# Designing a minibinder against a Williamsoniiplasma DUF1904 protein

A helical tyrosine, flanked by hydrophobic side chains and acidic residues, marked the binding site on the target, a DUF1904 domain-containing protein from Williamsoniiplasma. The binder was an 88-residue helical miniprotein.

Target sequence: MPTITISGIERKRMEDLYQEIDHISEMVNVHPTKLIFLFANDEVFSIEKTIYIQVEWKQRTDKEEIFAKYLKEFFKDDGDTVSVFFTDVNDKLFVNGRRMK

Starting binder: HLSFPELKRIAQRILQRMQQQAFEIAIRLLRVRRRLRRAGGGSAEAEELEEEVRRLEREARESRERIRRFRRWWQRIMRAERARRAAQ

The predicted pose of the binder on its target:
């Protein structure tokens, strides 16, 4: 289950992004029911107004660039910089008490 | 006659091309929606952009459906190949 955590945006903009879930699902080849969006509800302190995005997923190297470009375009007017950091999850994810492979 | 590995490579190229097309439509839609938000309501430009949004939304849906159909077709091919190998 890919998890997308976004800091430095307003709640409305997360809601707007969620409306694009079918595009995102196709782009990253993940069923929409497996995508999790976390609104961090925090403030990002930086000289340039930065939107910080963390994507935790099983390795999808071939999708990283496309997704990062989409997020940059989506948030183009929301900040000066859109930073996307991809983290490969290991086998330590448990869902409802079961280890996910 | 194509071997299964050759068919697989061709299918992957076709899927990649379809996904690139879907991505380009999605980006264009984002750009047009942004222009629409900047345009004054009721202007000729706003009306043109609204039509463009509707057109791009249709194109995006059609593009995603083409990909889904292609994936279903490919899954049938994959299942048939696995069954053939299991019978050997």
């Amino acid at each position: 289950m890919p998890t997308i955590t976004i800091s430095g945006i307003e709640r409305k903009r997360m809601e707007d992004l969620y409306q694009e879930i079918d595009h995102i699902s196709e782009m990253v080849n993940v069923h929409p029911t497996k995508l999790i969006f976390l609104f961090a509800n925090d403030e990002v302190f930086s000289i340039e107004k930065t939107i910080y995005i963390q994507v935790e997923w099983k390795q999808r190297t071939d999708k990283e660039e496309i997704f990062a470009k989409y997020l940059k375009e989506f948030f183009k007017d929301d900040g000066d910089t859109v930073s996307v950091f991809f983290t490969d999850v290991n086998d330590k994810l448990f869902v409802n008490g079961r280890r996910m492979k | 006659h194509l071997s299964f590995p050759e068919l697989k490579r061709i299918a992957q190229r076709i899927l990649q091309r379809m996904q690139q097309q879907a991505f380009e439509i999605a980006i264009r839609l984002l750009r047009v929606r942004r222009r629409l938000r900047r345009a004054g309501g009721g202007s000729a430009e706003a009306e043109e952009l609204e039509e463009e949004v509707r057109r791009l939304e249709r194109e995006a849906r059609e593009s995603r459906e083409r990909i889904r159909r292609f994936r279903r077709w490919w899954q049938r091919i994959m299942r048939a190949e696995r069954a053939r190998r299991a019978a050997q």

Initially, the binder's first helix laid Phe23, Ile27 and Leu30 around target Tyr70, while its second helix met target Asp22, His23 and Glu26. All structures and outcomes here were computed, and no affinity was measured. Each variant was made from, and compared with, the best design so far, called the incumbent.

## 1. R34F

Binder Arg34, in the first helix, formed salt bridges with target Glu73 and Asp77 and hydrogen-bonded to the Glu73 backbone, close to the like-charged Lys76. Predicted affinity after R34F stood far below the incumbent's. No reliable binding arrangement emerged, plausibly because phenylalanine offers neither charge nor a side-chain hydrogen bond.

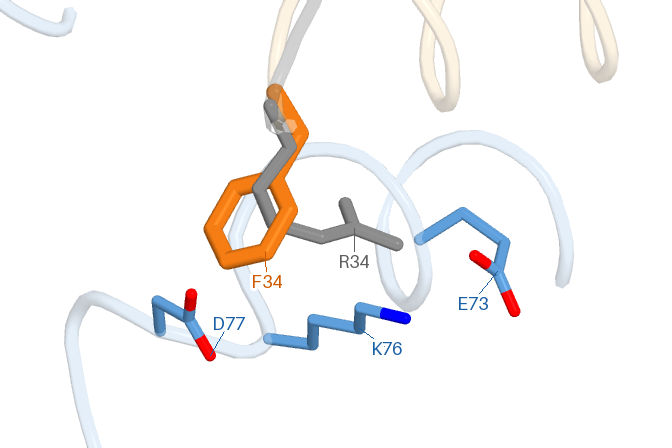
R34F near target Glu73, Lys76 and Asp77, with the old side chain gray, the new one orange and target residues blue. These views use one predicted model apiece and draw its polar contacts as dashes; the description keeps to bonds found in a majority of the models.

## 2. R33K

Binder Lys33 took the place of a first-helix arginine that paired with target Glu20. The model suggested a far more potent binder, and R33K was carried forward. Lysine kept the salt bridge, while binder Ala26, Leu29 and Leu30 gained contact with target Tyr70, His23 and Glu20, respectively. The slimmer side chain may have let the helix settle closer.

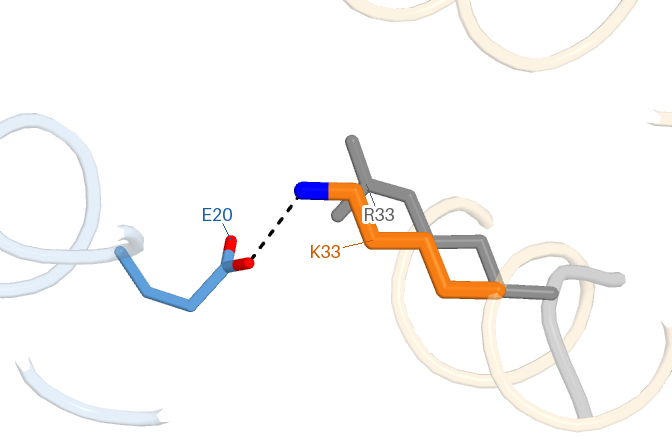
R33K beside target Glu20.

## 3. A22L

Binder Ala22, in the first helix, only grazed target Glu26. The A22L replacement compromised predicted affinity. Leucine rested against Glu26, and binder Gln19 gained hydrogen bonds, but binder Leu29 and Glu57 both lost target His23. The extra bulk may have shifted the binder away from that histidine.

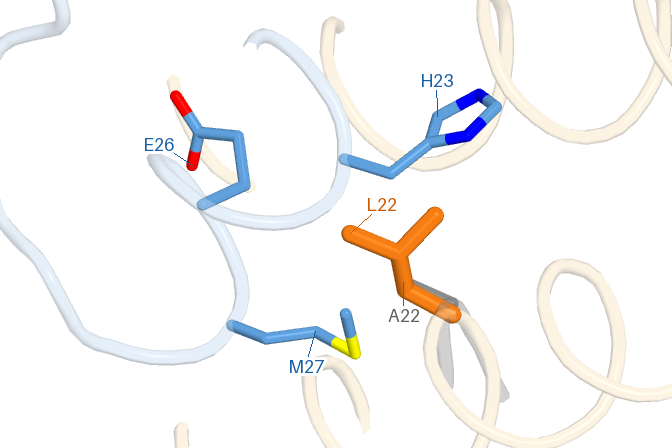
A22L with target His23, Glu26 and Met27.

## 4. R64Y

Binder Arg64, in the second helix, lay against target Asp22 and Glu26 and hydrogen-bonded to His23. Per the model, R64Y probably enhanced recognition, and it joined R33K in the incumbent. Tyrosine kept the hydrogen bond and pressed against both His23 and Glu26, suggesting that a ring with a polar tip suited this surface. Binder Arg68 took over from Arg71 in the salt bridge to Glu26.

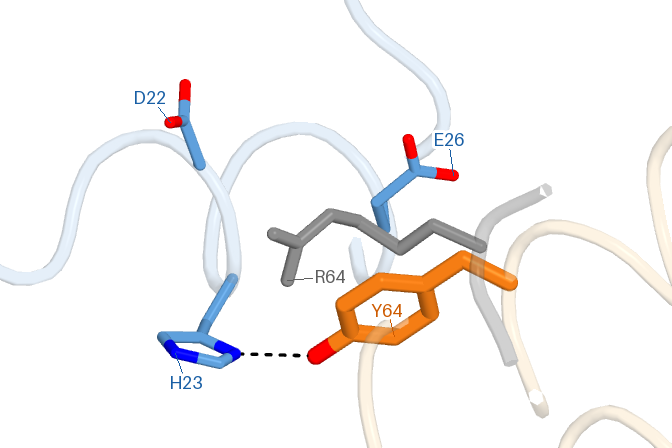
R64Y with target Asp22, His23 and Glu26.

## 5. R34E

Besides its polar bonds to target Glu73 and Asp77, binder Arg34 now leaned against Lys76 and Asp77. In silico, R34E lowered affinity sharply. The salt bridges and backbone hydrogen bond vanished, and glutamate sat near Asp77, probably turning attraction into repulsion.

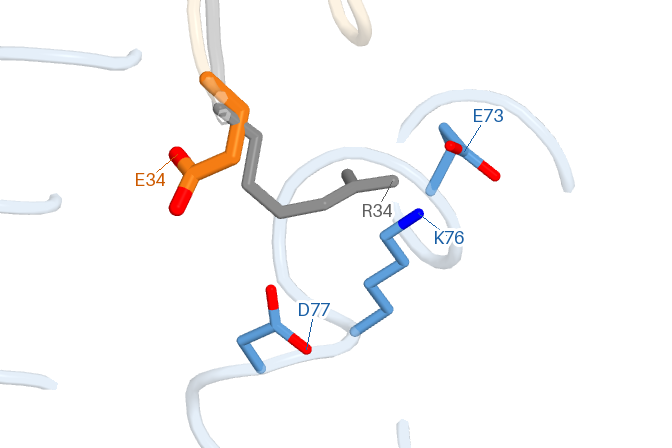
R34E near target Glu73, Lys76 and Asp77.

## 6. L29T, R34E and R68A

Binder Leu29 touched target His23, Arg34 bridged Glu73 and Asp77, and Arg68 paired with Glu26. This variant was flagged for a large predicted affinity loss, with no dependable placement on the target. R34E had been damaging alone and could have sufficed, leaving the other replacements' effects unknown.

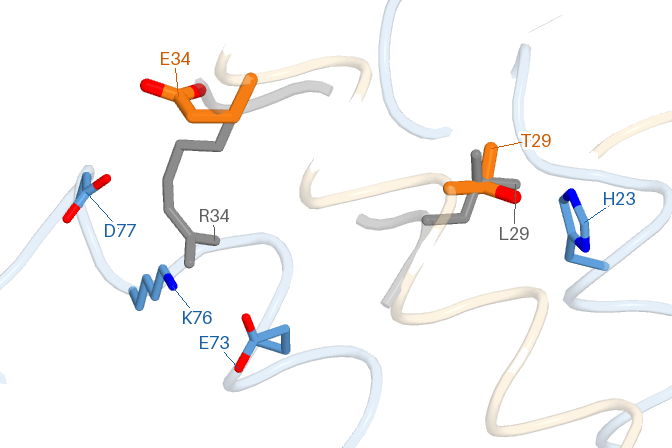
R34E and L29T with target His23, Glu73, Lys76 and Asp77.

## 7. L30K, E57R and Y64F

Binder Leu30 nestled against target Tyr70, Glu73 and Phe74. On the second helix, Glu57 and Tyr64 hydrogen-bonded to target His23, with Glu57 also near Glu20. Computed affinity fell far below the incumbent's, and the complex was too uncertain to read contacts from. A charge in the aromatic patch or disrupted bonds to His23 could have been responsible.

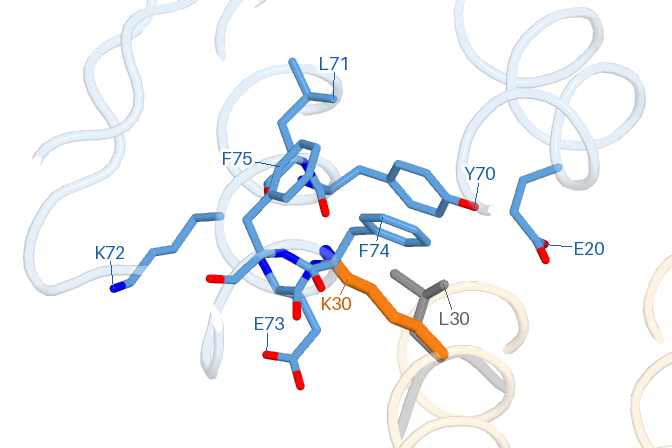
L30K near target Tyr70, Glu73 and Phe74, with the variant laid onto the earlier design's pose.

## 8. R34W

Tryptophan replaced binder Arg34, the partner of target Glu73 and Asp77. The binder was predicted to be much less potent. The ring still lay against Lys76 and Asp77 but made none of arginine's polar bonds. As with phenylalanine and glutamate, losing those bonds was the likely cost.

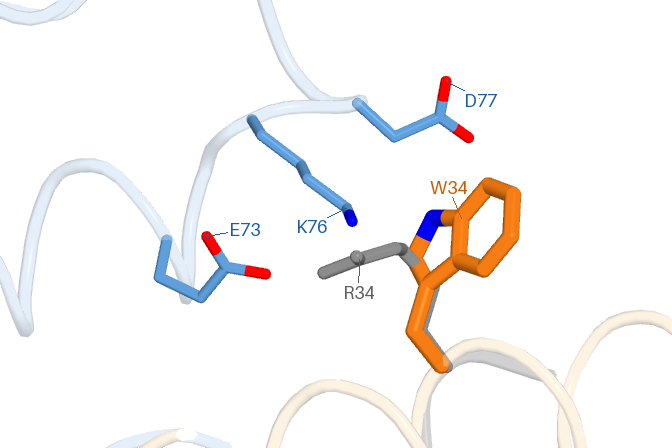
R34W with target Glu73, Lys76 and Asp77.

## 9. A80R

Binder Ala80, late in the second helix, had no lasting contact with the target. A80R left predicted affinity about the same and was not kept. Arginine found no steady partner either, presumably being too far from the site.

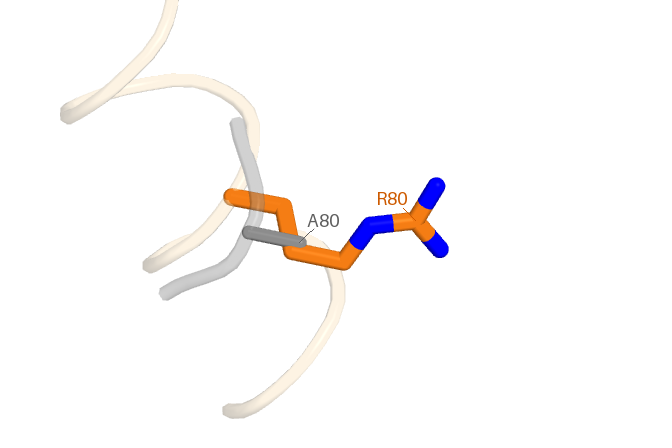
A80R, with no target residue close enough to draw.

## 10. F23G, Y64F and I67V

Binder Phe23 sat among target Met27, Ile66, Lys69 and Tyr70, Tyr64 engaged His23 and Glu26, and Ile67 had no steady partner. Per the model, this combination probably impaired recognition severely. Gly23 only brushed Met27 and Ile66, Phe64 retained just Glu26, and binder Leu29 and Glu57 also lost His23. An emptied hydrophobic patch and a released histidine may both have contributed.

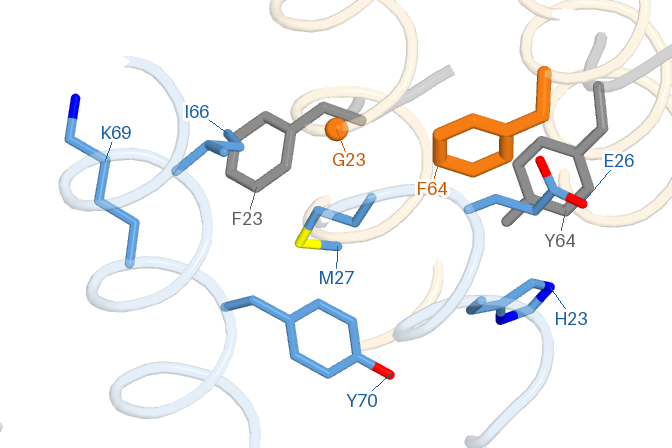
Y64F and F23G with target His23, Glu26, Met27, Ile66 and Tyr70.

## 11. I27W, R38E and Y64F

Binder Ile27 rested against target Tyr70 and Glu73, Arg38 paired with Asp77, and Tyr64 hydrogen-bonded to His23. In silico, affinity dropped steeply, and no convincing complex formed. Crowding by tryptophan, repulsion from Asp77 and the missing hydroxyl were all possible causes.

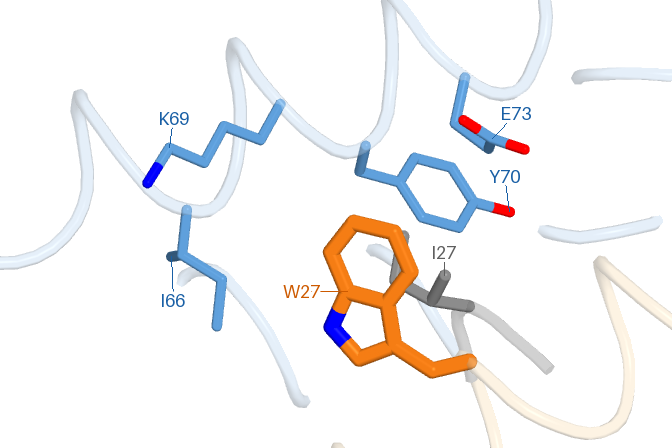
I27W near target Ile66, Lys69, Tyr70 and Glu73.

## 12. L30Y, R37W and R38Q

In the first helix, binder Leu30 met target Tyr70, Glu73 and Phe74, Arg37 sat near the like-charged Arg13, and Arg38 paired with Asp77. The prediction flagged a major affinity loss and left the binder's position unresolved. Tyrosine may have been too large for leucine's space, although no replacement was tested separately.

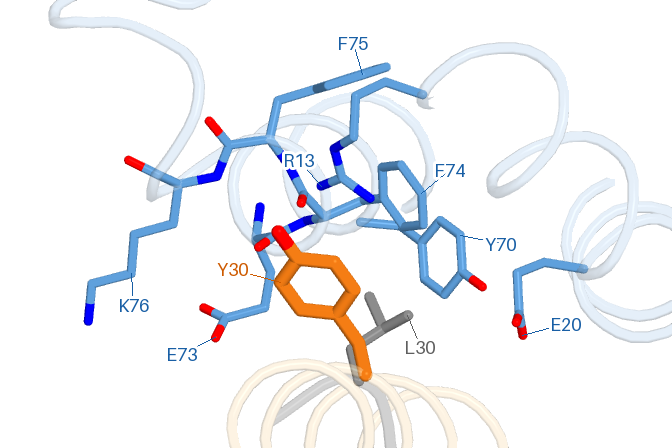
L30Y near target Tyr70, Glu73 and Phe74, with the variant laid onto the earlier design's pose.

## 13. L30V, E57L and R68A

Binder Leu30 contacted the patch around target Tyr70 and Phe74, Glu57 hydrogen-bonded to His23, and Arg68 paired with Glu26. Modelled affinity stood far below the incumbent's, without a trustworthy docking arrangement. Valine's shorter reach and the removal of polar partners from the second helix may have acted together.

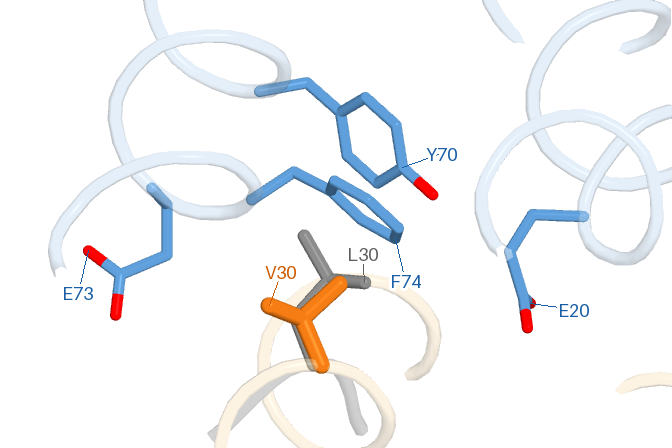
L30V with target Glu20, Tyr70, Glu73 and Phe74.

## 14. Y64W

Binder Tyr64 hydrogen-bonded to target His23 and lay against both His23 and Glu26. Y64W was expected to render the binder less potent. Tryptophan left His23 and contacted Glu26 and Met27, while binder Phe23 lost Met27. The larger ring seemingly gave up the histidine and intruded on a neighbor.

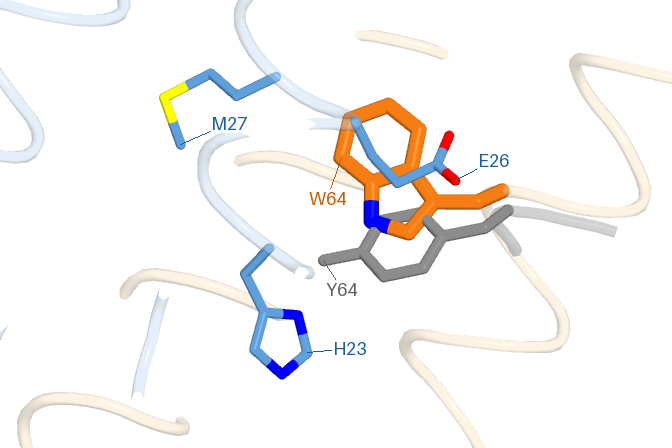
Y64W with target His23, Glu26 and Met27.

## 15. Q16F, R38H and R66P

Binder Arg38 formed a salt bridge with target Asp77, while Gln16 and Arg66, on the first and second helices, had no steady target contacts. Together the replacements boosted predicted affinity, and all were carried forward. His38 hydrogen-bonded to Asp77, and binder Arg71 settled against target Asn29. Phe16 and Pro66 stayed clear of the target. These contacts did not clearly explain the gain, particularly as proline usually disrupts helices, and no single replacement could be credited.

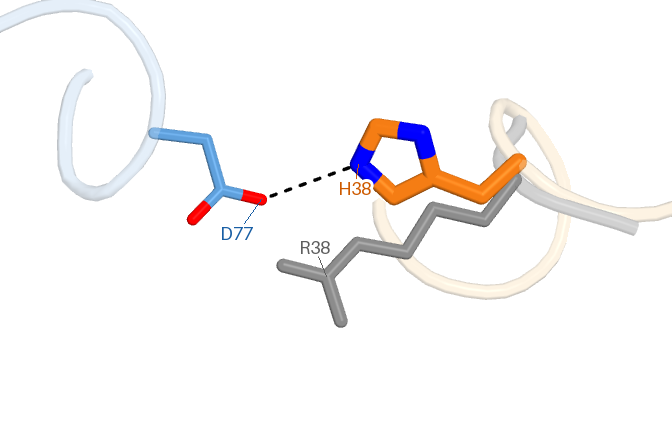
R38H beside target Asp77.

## 16. F23G, E51A and R72P

Binder Phe23 lay against target Met27, Ile66 and Tyr70, whereas Glu51 and Arg72, in the second helix, had no lasting target partners. Per the model, this variant probably impaired recognition. Glycine scarcely reached Met27 and Ile66, although binder Phe16 gained contact with target Asp62. Losing the Phe23 ring was a likely cause, but the added proline could also have mattered.

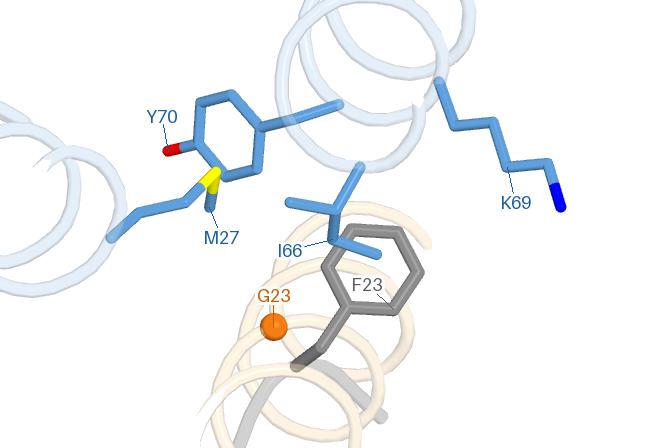
F23G with target Met27, Ile66, Lys69 and Tyr70.

## The resulting design

Variant 15 was the best overall, carrying Q16F, R33K, R38H, R64Y and R66P. Its interface was confidently modelled, and its predicted affinity stood far above the starting binder's.

Final binder: HLSFPELKRIAQRILFRMQQQAFEIAIRLLRVKRRLRHAGGGSAEAEELEEEVRRLEREARESYEPIRRFRRWWQRIMRAERARRAAQ

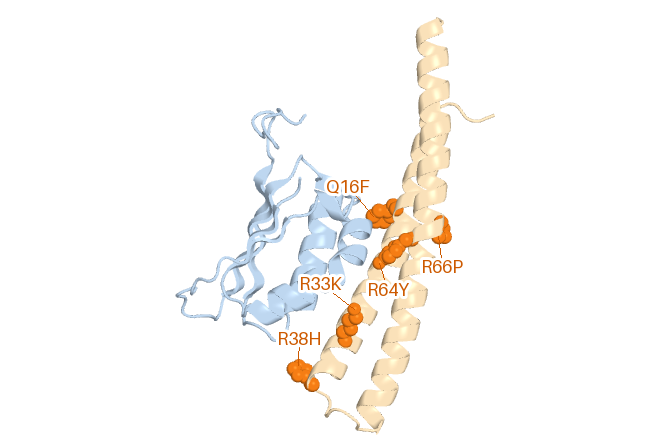
The whole final complex, with the target pale blue, the binder pale orange and side chains that differ from the start as orange spheres.

## What the target wanted

The predictions favored a hydrophobic first-helix face, with binder Phe23, Ile27 and Leu30 covering target Met27, Ile66, Tyr70 and Phe74. Every variant that altered these positions did worse, though always with other replacements present.

The clearest preferences came from single replacements. Binder position 34 favored arginine, which bridged target Glu73 and Asp77, over aromatic or acidic residues. Position 33 favored lysine over arginine opposite target Glu20. Position 64 favored tyrosine, which both touched and hydrogen-bonded to target His23, over arginine or tryptophan. Around these, the best model paired binder His38 with target Asp77, Glu57 with His23, and Arg68 with Glu26.

The predictions argued against removing Arg34, enlarging Ala22 to leucine, and loosening the binder's hold on target His23.